Reading a minibinder interface edit by edit

The starting design is a 77-residue minibinder built from beta strands and a helix. Its target is a predicted nucleotidyltransferase from Halomonadaceae, possibly a single domain of it, and the model finds no reliable way to seat one against the other.

Target: MSLPQIDTSQSVDLLRDALSTLQAIYLFGSQATGEANAESDVDLAILLPRPLSAAQRWALAGELAERLNREVDLVDLRQASTVLQQQVLSEGRRLWACGSEADEFELMVQSEYWDLAIQRRGLIDDIKQRGSVHGG

Starting design: QELVLEFRNGKLRVRKLESPEEKLRREGNVVYLEFRVRGEIWELELTFPSEEISDEQAEIQARRFAEILARILEKLQ

Structure prediction before any mutation:
């Protein structure tokens, strides 16, 4: 095996045991894109129906870090920005999901990211038009 | 059966086809993409707010939606 890989099963088991309403777990960042080395952090995102408290998230990240012997960044995916949500879903790897909620969430995020990308494009075009010509 | 999702700046329609026609095509601000779900043929129709989106980006968006929709449709059938 020439590429560094972590065993994500420990993370999945821990998170599922700790969070009864968990809908999905994603790996993202360098571990998911194949750019990780032996000292890279582990970036995990979780999908929940309701926000996770900062205290709970911090405690879980610490427990995961101890289990993996790596620093862990744990993201509450529904609370993340649309840009980060799209990054996780497009560049990441879905480690586990339950039911249909993850697929529905992914569809929603895809539609929101697309709306933002189009709105941003229109604004840029407006700026170019106004900056170049004011006649109109 | 038809699935419709409306955005602020566009629309997504998905319908079942009886036979394949053209896998990918674009008419102005609308992209059509055929995809398969358990042997059945479905068509994604994605309407953008303008024609300014490139063919490449329109295809990328359509394929991302189709991937997600295929999983949803498989579970409903």
């Amino acid at each position: 095996m020439s590429l560094p890989q972590i065993d994500t099963s420990q993370s999945v088991d821990l998170l599922r045991d700790a969070l009864s309403t968990l809908q999905a777990i994603y790996l993202f960042g360098s571990q998911a894109t194949g750019e990780a080395n032996a000292e890279s952090d582990v970036d995990l995102a979780i999908l929940l129906p309701r926000p996770l408290s900062a205290a709970q998230r911090w405690a879980l990240a610490g427990e995961l870090a101890e289990r993996l012997n790596r620093e862990v960044d744990l993201v509450d995916l529904r609370q993340a920005s649309t840009v980060l949500q799209q990054q996780v879903l497009s560049e990441g790897r879905r480690l586990w999901a339950c039911g249909s909620e993850a697929d529905e969430f992914e569809l929603m995020v895809q539609s929101e990211y697309w709306d933002l990308a189009i709105q941003r494009r229109g604004l840029i075009d407006d700026i170019k038009q106004r900056g170049s010509v004011h006649g109109g | 059966q038809e699935l419709v999702l409306e955005f602020r700046n566009g629309k997504l329609r998905v319908r079942k086809l009886e036979s394949p026609e053209e896998k990918l095509r674009r008419e102005g601000n609308v992209v059509y993409l055929e995809f398969r779900v358990r042997g059945e043929i479905w068509e994604l129709e994605l309407t953008f707010p303008s024609e300014e989106i490139s063919d490449e980006q329109a295809e990328i968006q359509a394929r991302r939606f189709a991937e997600i929709l295929a999983r949803i449709l498989e579970k409903l059938q």

All structures and outcomes here are model predictions, plausible but untested by experiment. Each trial edits the best design so far, called the parent sequence. Residues numbered up to 77 belong to the binder, and higher numbers to the target.

Trial 1 combines Leu3Tyr in the first strand with Gln61Asn and Phe65Arg in the helix, and is predicted to be damaging. The helix trades an aromatic ring for a charge, but with no dependable pose before or after, contacts cannot explain the loss.

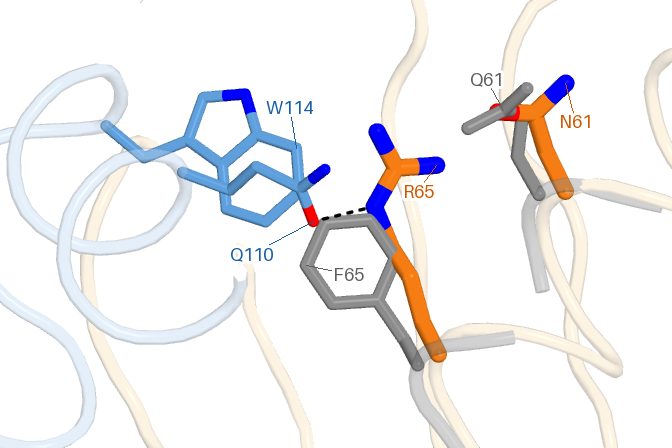
Phe65Arg and Gln61Asn with target Gln110 and Trp114, showing old side chains in gray, new ones in orange and target residues in blue. Dashes in these pictures mark polar contacts in a single prediction; the text counts only contacts that most of the models share.

Trial 2 makes one edit in the first strand, Phe7Met, which is predicted to be tolerated. The flexible methionine rests against target Ser111 and Trp114, yet the design does no better, and the parent sequence stays.

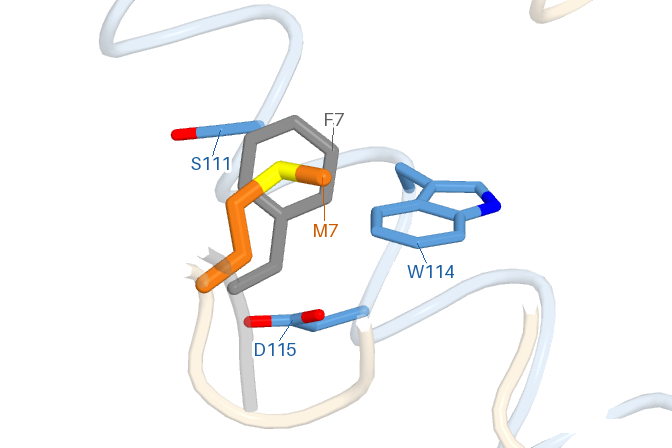
Phe7Met with target Ser111, Trp114 and Asp115.

In trial 3, the loop edits Arg8Lys and Phe48Leu join the helix edits Ile68Val and Ile72Met. The result is inferior by the score. Each edit keeps its chemical class while changing shape, and the placement remains uncertain.

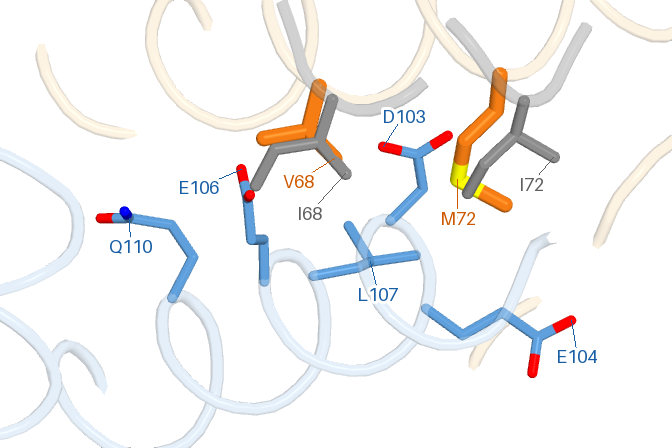
Ile68Val and Ile72Met with target Asp103, Glu104, Glu106, Leu107 and Gln110.

Trial 4 pairs Leu12Phe in the second strand with Arg64Glu in the helix, and is also inferior by the score. A larger side chain and a reversed charge leave the binder still unsettled.

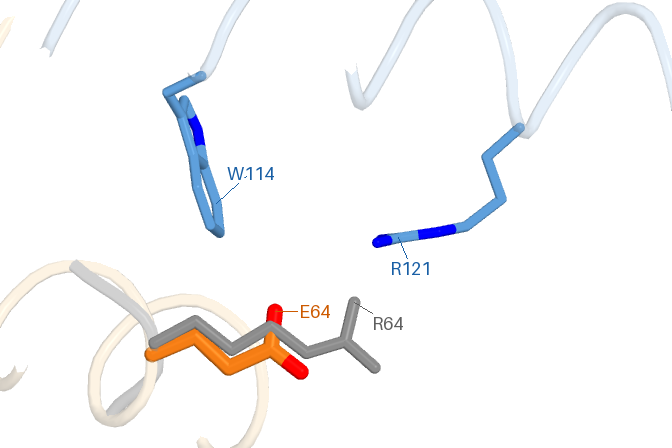
Arg64Glu with target Trp114 and Arg121, the old binder overlaid on the new pose.

Phe7Leu, Arg64Ile and Lys75Asp make up trial 5, predicted to be damaging. The helix loses two positive charges and gains a negative one, though no trustworthy pose links this to the outcome.

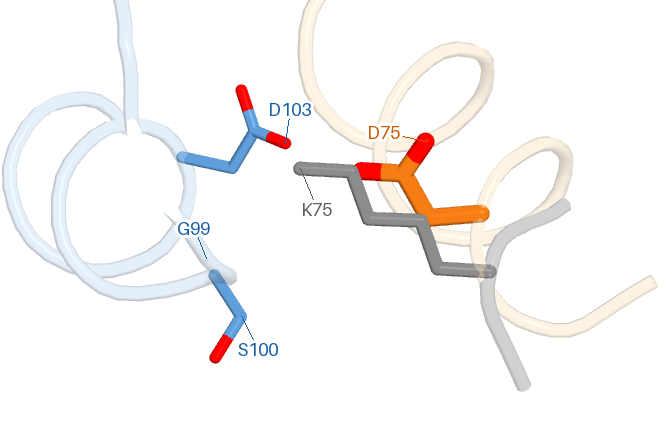
Lys75Asp with target Gly99, Ser100 and Asp103.

Trial 6 tries Thr47Leu in the fifth strand with Phe65Asn and Leu69Tyr in the helix. It too is predicted to be damaging. Two hydrophobic helix positions become more polar, and no clear interface forms.

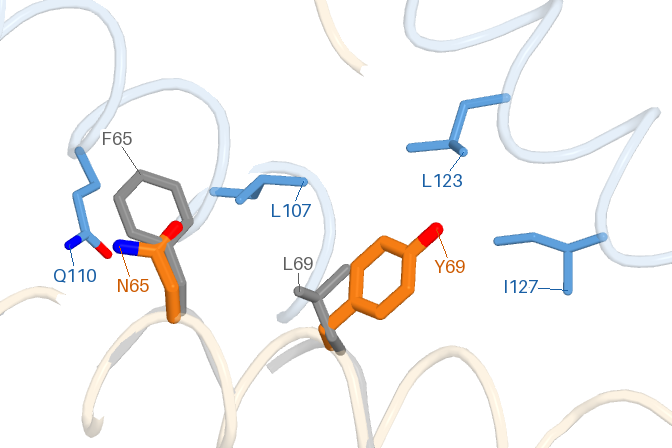
Phe65Asn and Leu69Tyr with target Leu107, Gln110, Leu123 and Ile127.

Trial 7 tests the loop edit Phe48Met alone, and it is neutral by the score. Met48 lies against target Trp114, whose broad ring suits a pliable, sulfur-containing neighbor, but the edit is not kept.

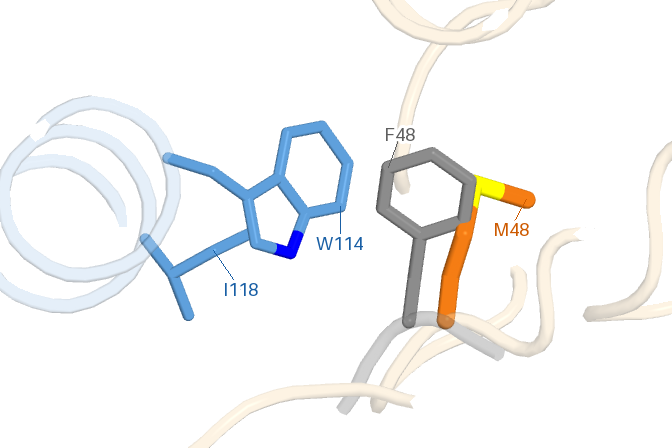
Phe48Met with target Trp114 and Ile118.

Trial 8 changes the helix with Phe65His, Ile68Tyr and Leu69Ile, giving a design inferior by the score. Its position on the target is still unresolved, so the cause is unclear.

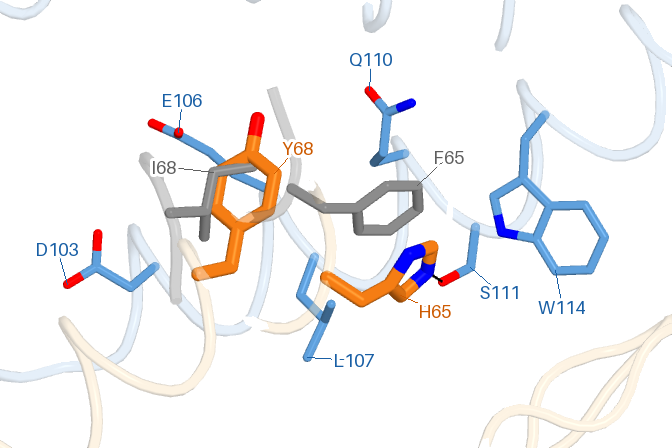
Phe65His and Ile68Tyr with target Asp103, Glu106, Leu107, Gln110, Ser111 and Trp114.

Trial 9 brings Phe7Met and Phe48Met together with Gln57Glu in the helix. The combination is predicted to be advantageous and becomes the parent sequence. Where there was no settled pose, Met7 now meets target Ser111 and Trp114, Met48 also meets Trp114, and Glu57 just reaches the oppositely charged Arg121. Neither methionine helps alone, so the gain may come from their pairing, from the glutamate, or from all three.

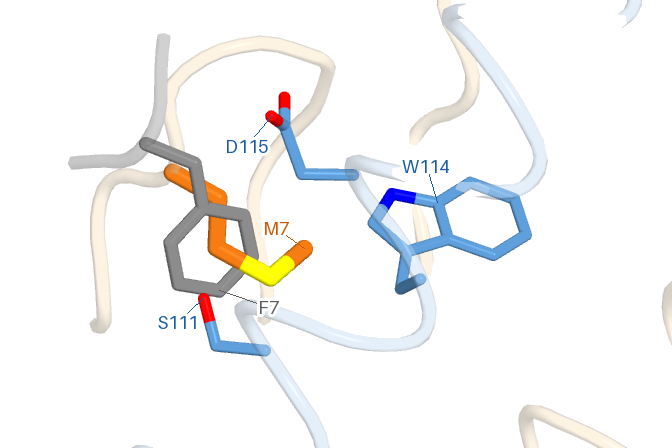
Phe7Met with target Ser111, Trp114 and Asp115.

Trial 10, Leu3Ile with Ser50Thr, is superior by the score, and both edits are carried forward. Strand position 3 makes no lasting target contact with either residue. In the loop, Thr50 touches target Leu123 where serine had no stable partner. Its extra methyl group could suit that hydrophobic neighbor, although the two edits are not separated.

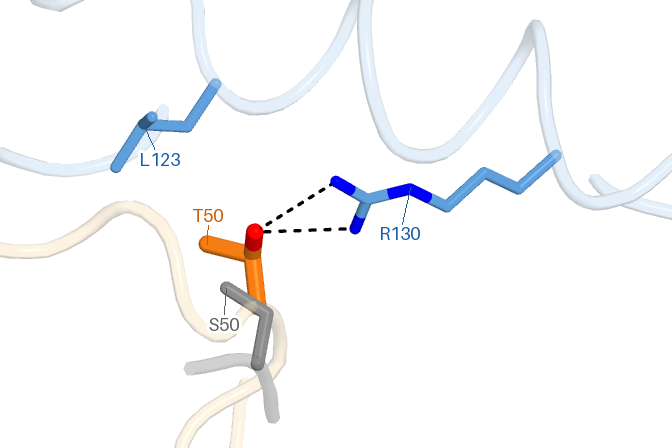
Ser50Thr with target Leu123 and Arg130.

Trial 11 makes the helix edits Glu57Thr and Arg64Lys, predicted to be severely damaging. In the parent sequence, Glu57 forms a salt bridge with target Arg121, and Arg64 leans on Gln110. The edited binder adopts another pose, with Thr57 hydrogen bonded to Glu104 and Lys64 only grazing Met108 and Ser111. Losing the charge pair may remove an anchor that holds the helix in place.

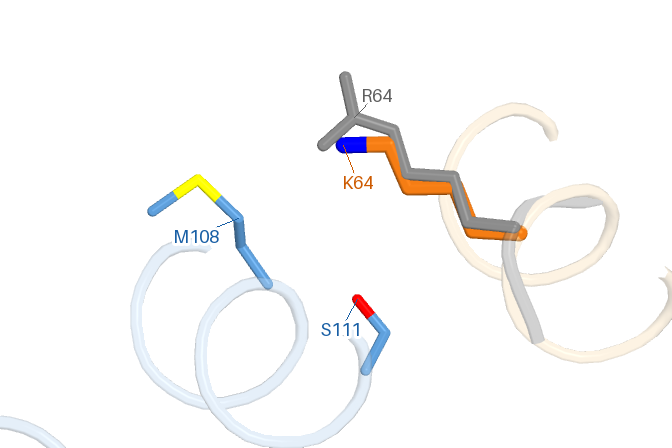
Arg64Lys with target Met108 and Ser111, the old binder overlaid on the new pose.

Trial 12 combines Leu12Met in the second strand with Ile60Glu, Ala70Ser and Lys75Tyr in the helix. It is superior by the score, and all four enter the parent sequence. Met12 gains contact with target Leu107, while positions 60 and 70 make no consistent contact before or after. Tyr75 lies against target Gly99 and Ser100, giving up the lysine's hydrogen bond to the Gly99 backbone and its salt bridge with Asp103. A flat ring may fit well over such small residues.

The rest of the interface adjusts too. Binder Ile53 gains target Ile118, Ile68 gains Asp103, and Glu57 gains a hydrogen bond to Trp114. Meanwhile Met7 leaves Trp114, and Asn9 leaves both Trp114 and Ile118. No single edit can take the credit.

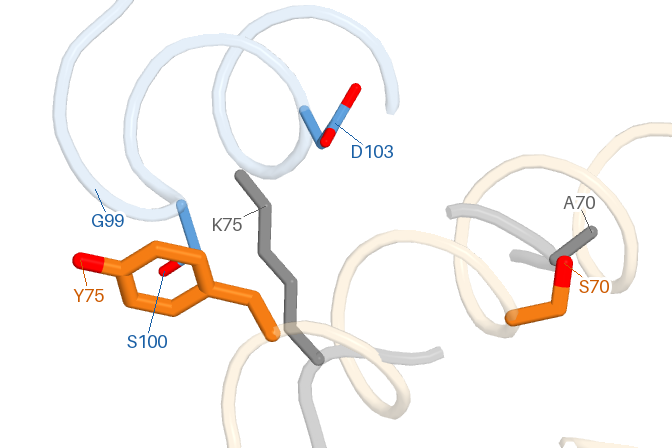
Lys75Tyr and Ala70Ser with target Gly99, Ser100 and Asp103.

Trial 13 is Lys11Arg alone, in the second strand. It is predicted to be advantageous and is retained. Both residues are positive and neither stays in touch with the target, so the contacts do not account for the gain.

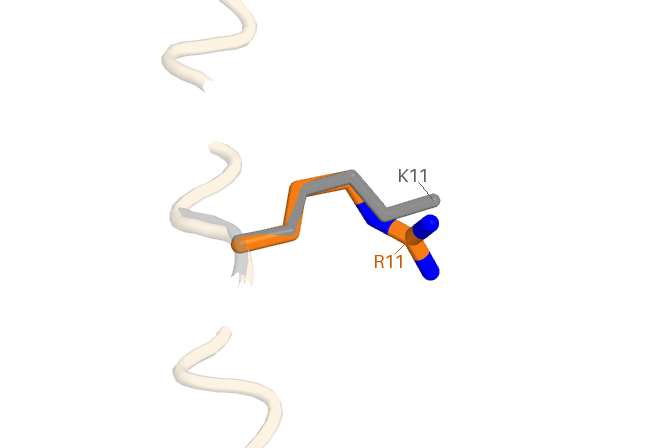
Lys11Arg, with no target residue close enough to draw.

Trial 14 makes Arg8Lys, Asn9Leu, Glu57Arg and Arg71Lys, and is greatly inferior by the score. In the loop, Lys8 only brushes target Asp115, against which arginine had packed. Leu9 still touches Asp115 but cannot supply the asparagine's hydrogen bond, and it exchanges Ile124 for Ile118. In the helix, Arg57 puts a positive charge beside target Arg121, replacing the salt bridge and the hydrogen bond to Trp114. Lys71 loses the salt bridges to Asp103 and Glu106, though it also ends a close approach to positive Arg94. Binder Leu46 and Ile68 lose packing too. The combined loss of polar pairings is a likely cause.

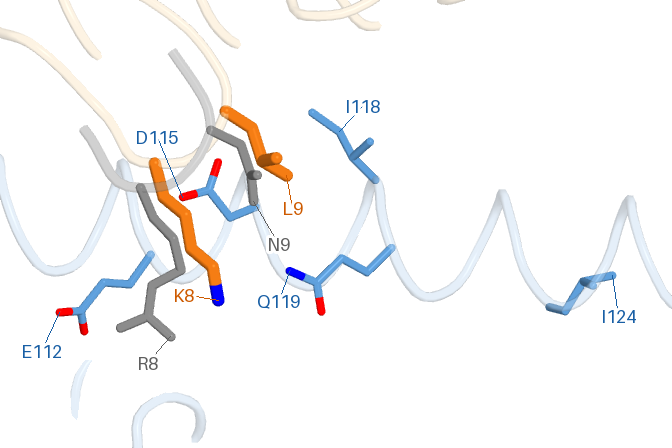
Asn9Leu and Arg8Lys with target Glu112, Asp115, Ile118, Gln119 and Ile124.

Arg8Tyr, Asn9Leu, Gln61Asp and Ile68Lys form trial 15, predicted to be strongly damaging. The binder no longer has a reliable pose. In the parent sequence, Arg8 and Asn9 hold target Asp115, Gln61 hydrogen bonds to Gln110 and touches Trp114, and Ile68 nestles among Asp103, Glu106, Leu107 and Gln110. Despite the nearby acids, lysine may be a poor substitute for a compact hydrophobic side chain, though any of the four edits could be responsible.

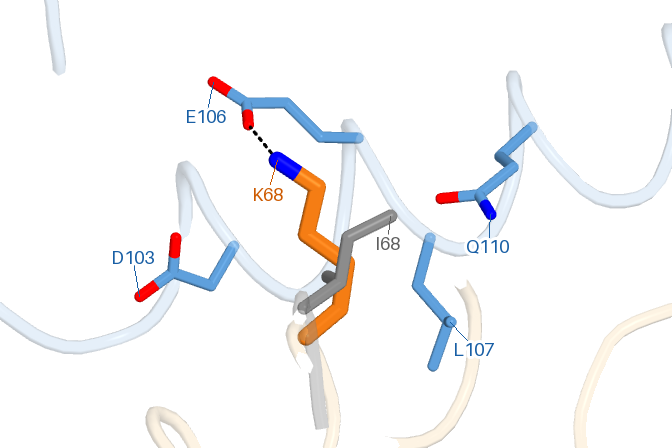
Ile68Lys with target Asp103, Glu106, Leu107 and Gln110.

Trial 16 pairs Arg8Phe with Leu69Tyr and is far inferior by the score. Phe8 sits on target Leu107, Met108 and Ser111 instead of Asp115, while the bulkier Tyr69 keeps only a glancing contact with Leu107. Binder Met7 shifts from Ser111 to Leu107, and Asn9 lets go of Asp115. A new salt bridge from Arg11 to Asp115 evidently does not compensate for the rearrangement.

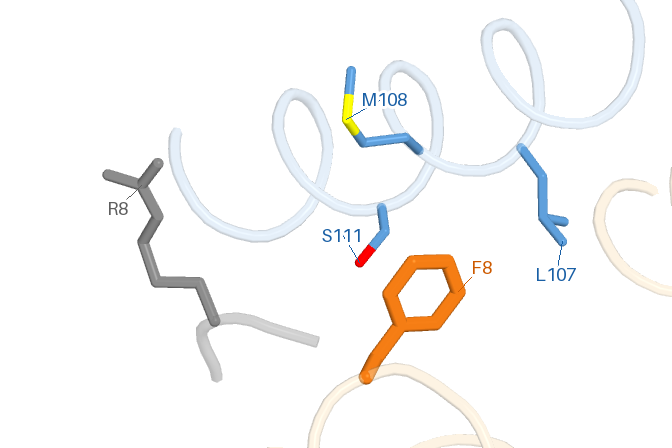
Arg8Phe with target Leu107, Met108 and Ser111, the old binder overlaid on the new pose.

Trial 17 combines Glu52Ala, Gln61Leu, Phe65Arg and Ile68Tyr, and is predicted to be highly damaging. Loop residue 52 loses a faint contact with target Leu123. Leu61 touches Trp114 and Ile118 but cannot hydrogen bond to Gln110. Arg65 adds hydrogen bonds to Ser111 and a salt bridge to Asp115, and Tyr68 adds a hydrogen bond to Glu106, yet both lose Gln110. The pose shifts, pulling binder Leu46 and Met48 off Trp114 and breaking the bond from Asn9 to Asp115. New polar contacts seem unable to repay the disturbed packing.

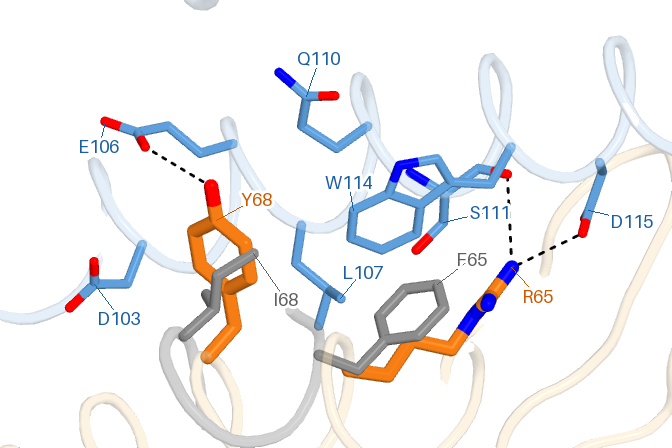
Phe65Arg and Ile68Tyr with target Asp103, Glu106, Leu107, Gln110, Ser111, Trp114 and Asp115.

The best design is the one from trial 13, which also carries the edits of trials 9, 10 and 12. It is far superior to the start by the score, and its interface is predicted with confidence.

Final design: QEIVLEMRNGRMRVRKLESPEEKLRREGNVVYLEFRVRGEIWELELTMPTEEISDEEAEEQARRFAEILSRILEYLQ

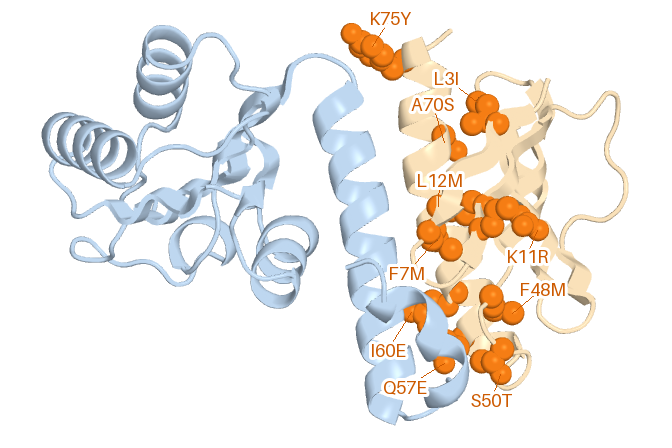
The final complex, with the target in pale blue, the binder in pale orange and side chains that differ from the start as orange spheres.

The predictions favor a binder that covers two hydrophobic residues on the target's helical surface, Leu107 and Trp114. Binder Leu5, Met12, Ile68, Leu69 and Ile72 surround Leu107, while Leu46, Met48 and Ile53 cover Trp114, and the ring of Phe65 spans both. Met7 against target Ser111, Pro49 against Ile118 and Ile124, and Tyr75 against Gly99 and Ser100 extend the packing.

Around that core, the predictions favor matched polar partners: an acid at binder position 57 for target Arg121 and Trp114, arginine at 71 for Asp103 and Glu106, Arg8 and Asn9 for Asp115, and Gln61 and Arg64 for Gln110. They disfavor polar or charged replacements at 65 and 68, tyrosine at 69, loss of the acid at 57, and hydrophobic or aromatic residues at 8 and 9. These warnings all come from grouped edits, so they describe patterns more securely than the effect of any one side chain.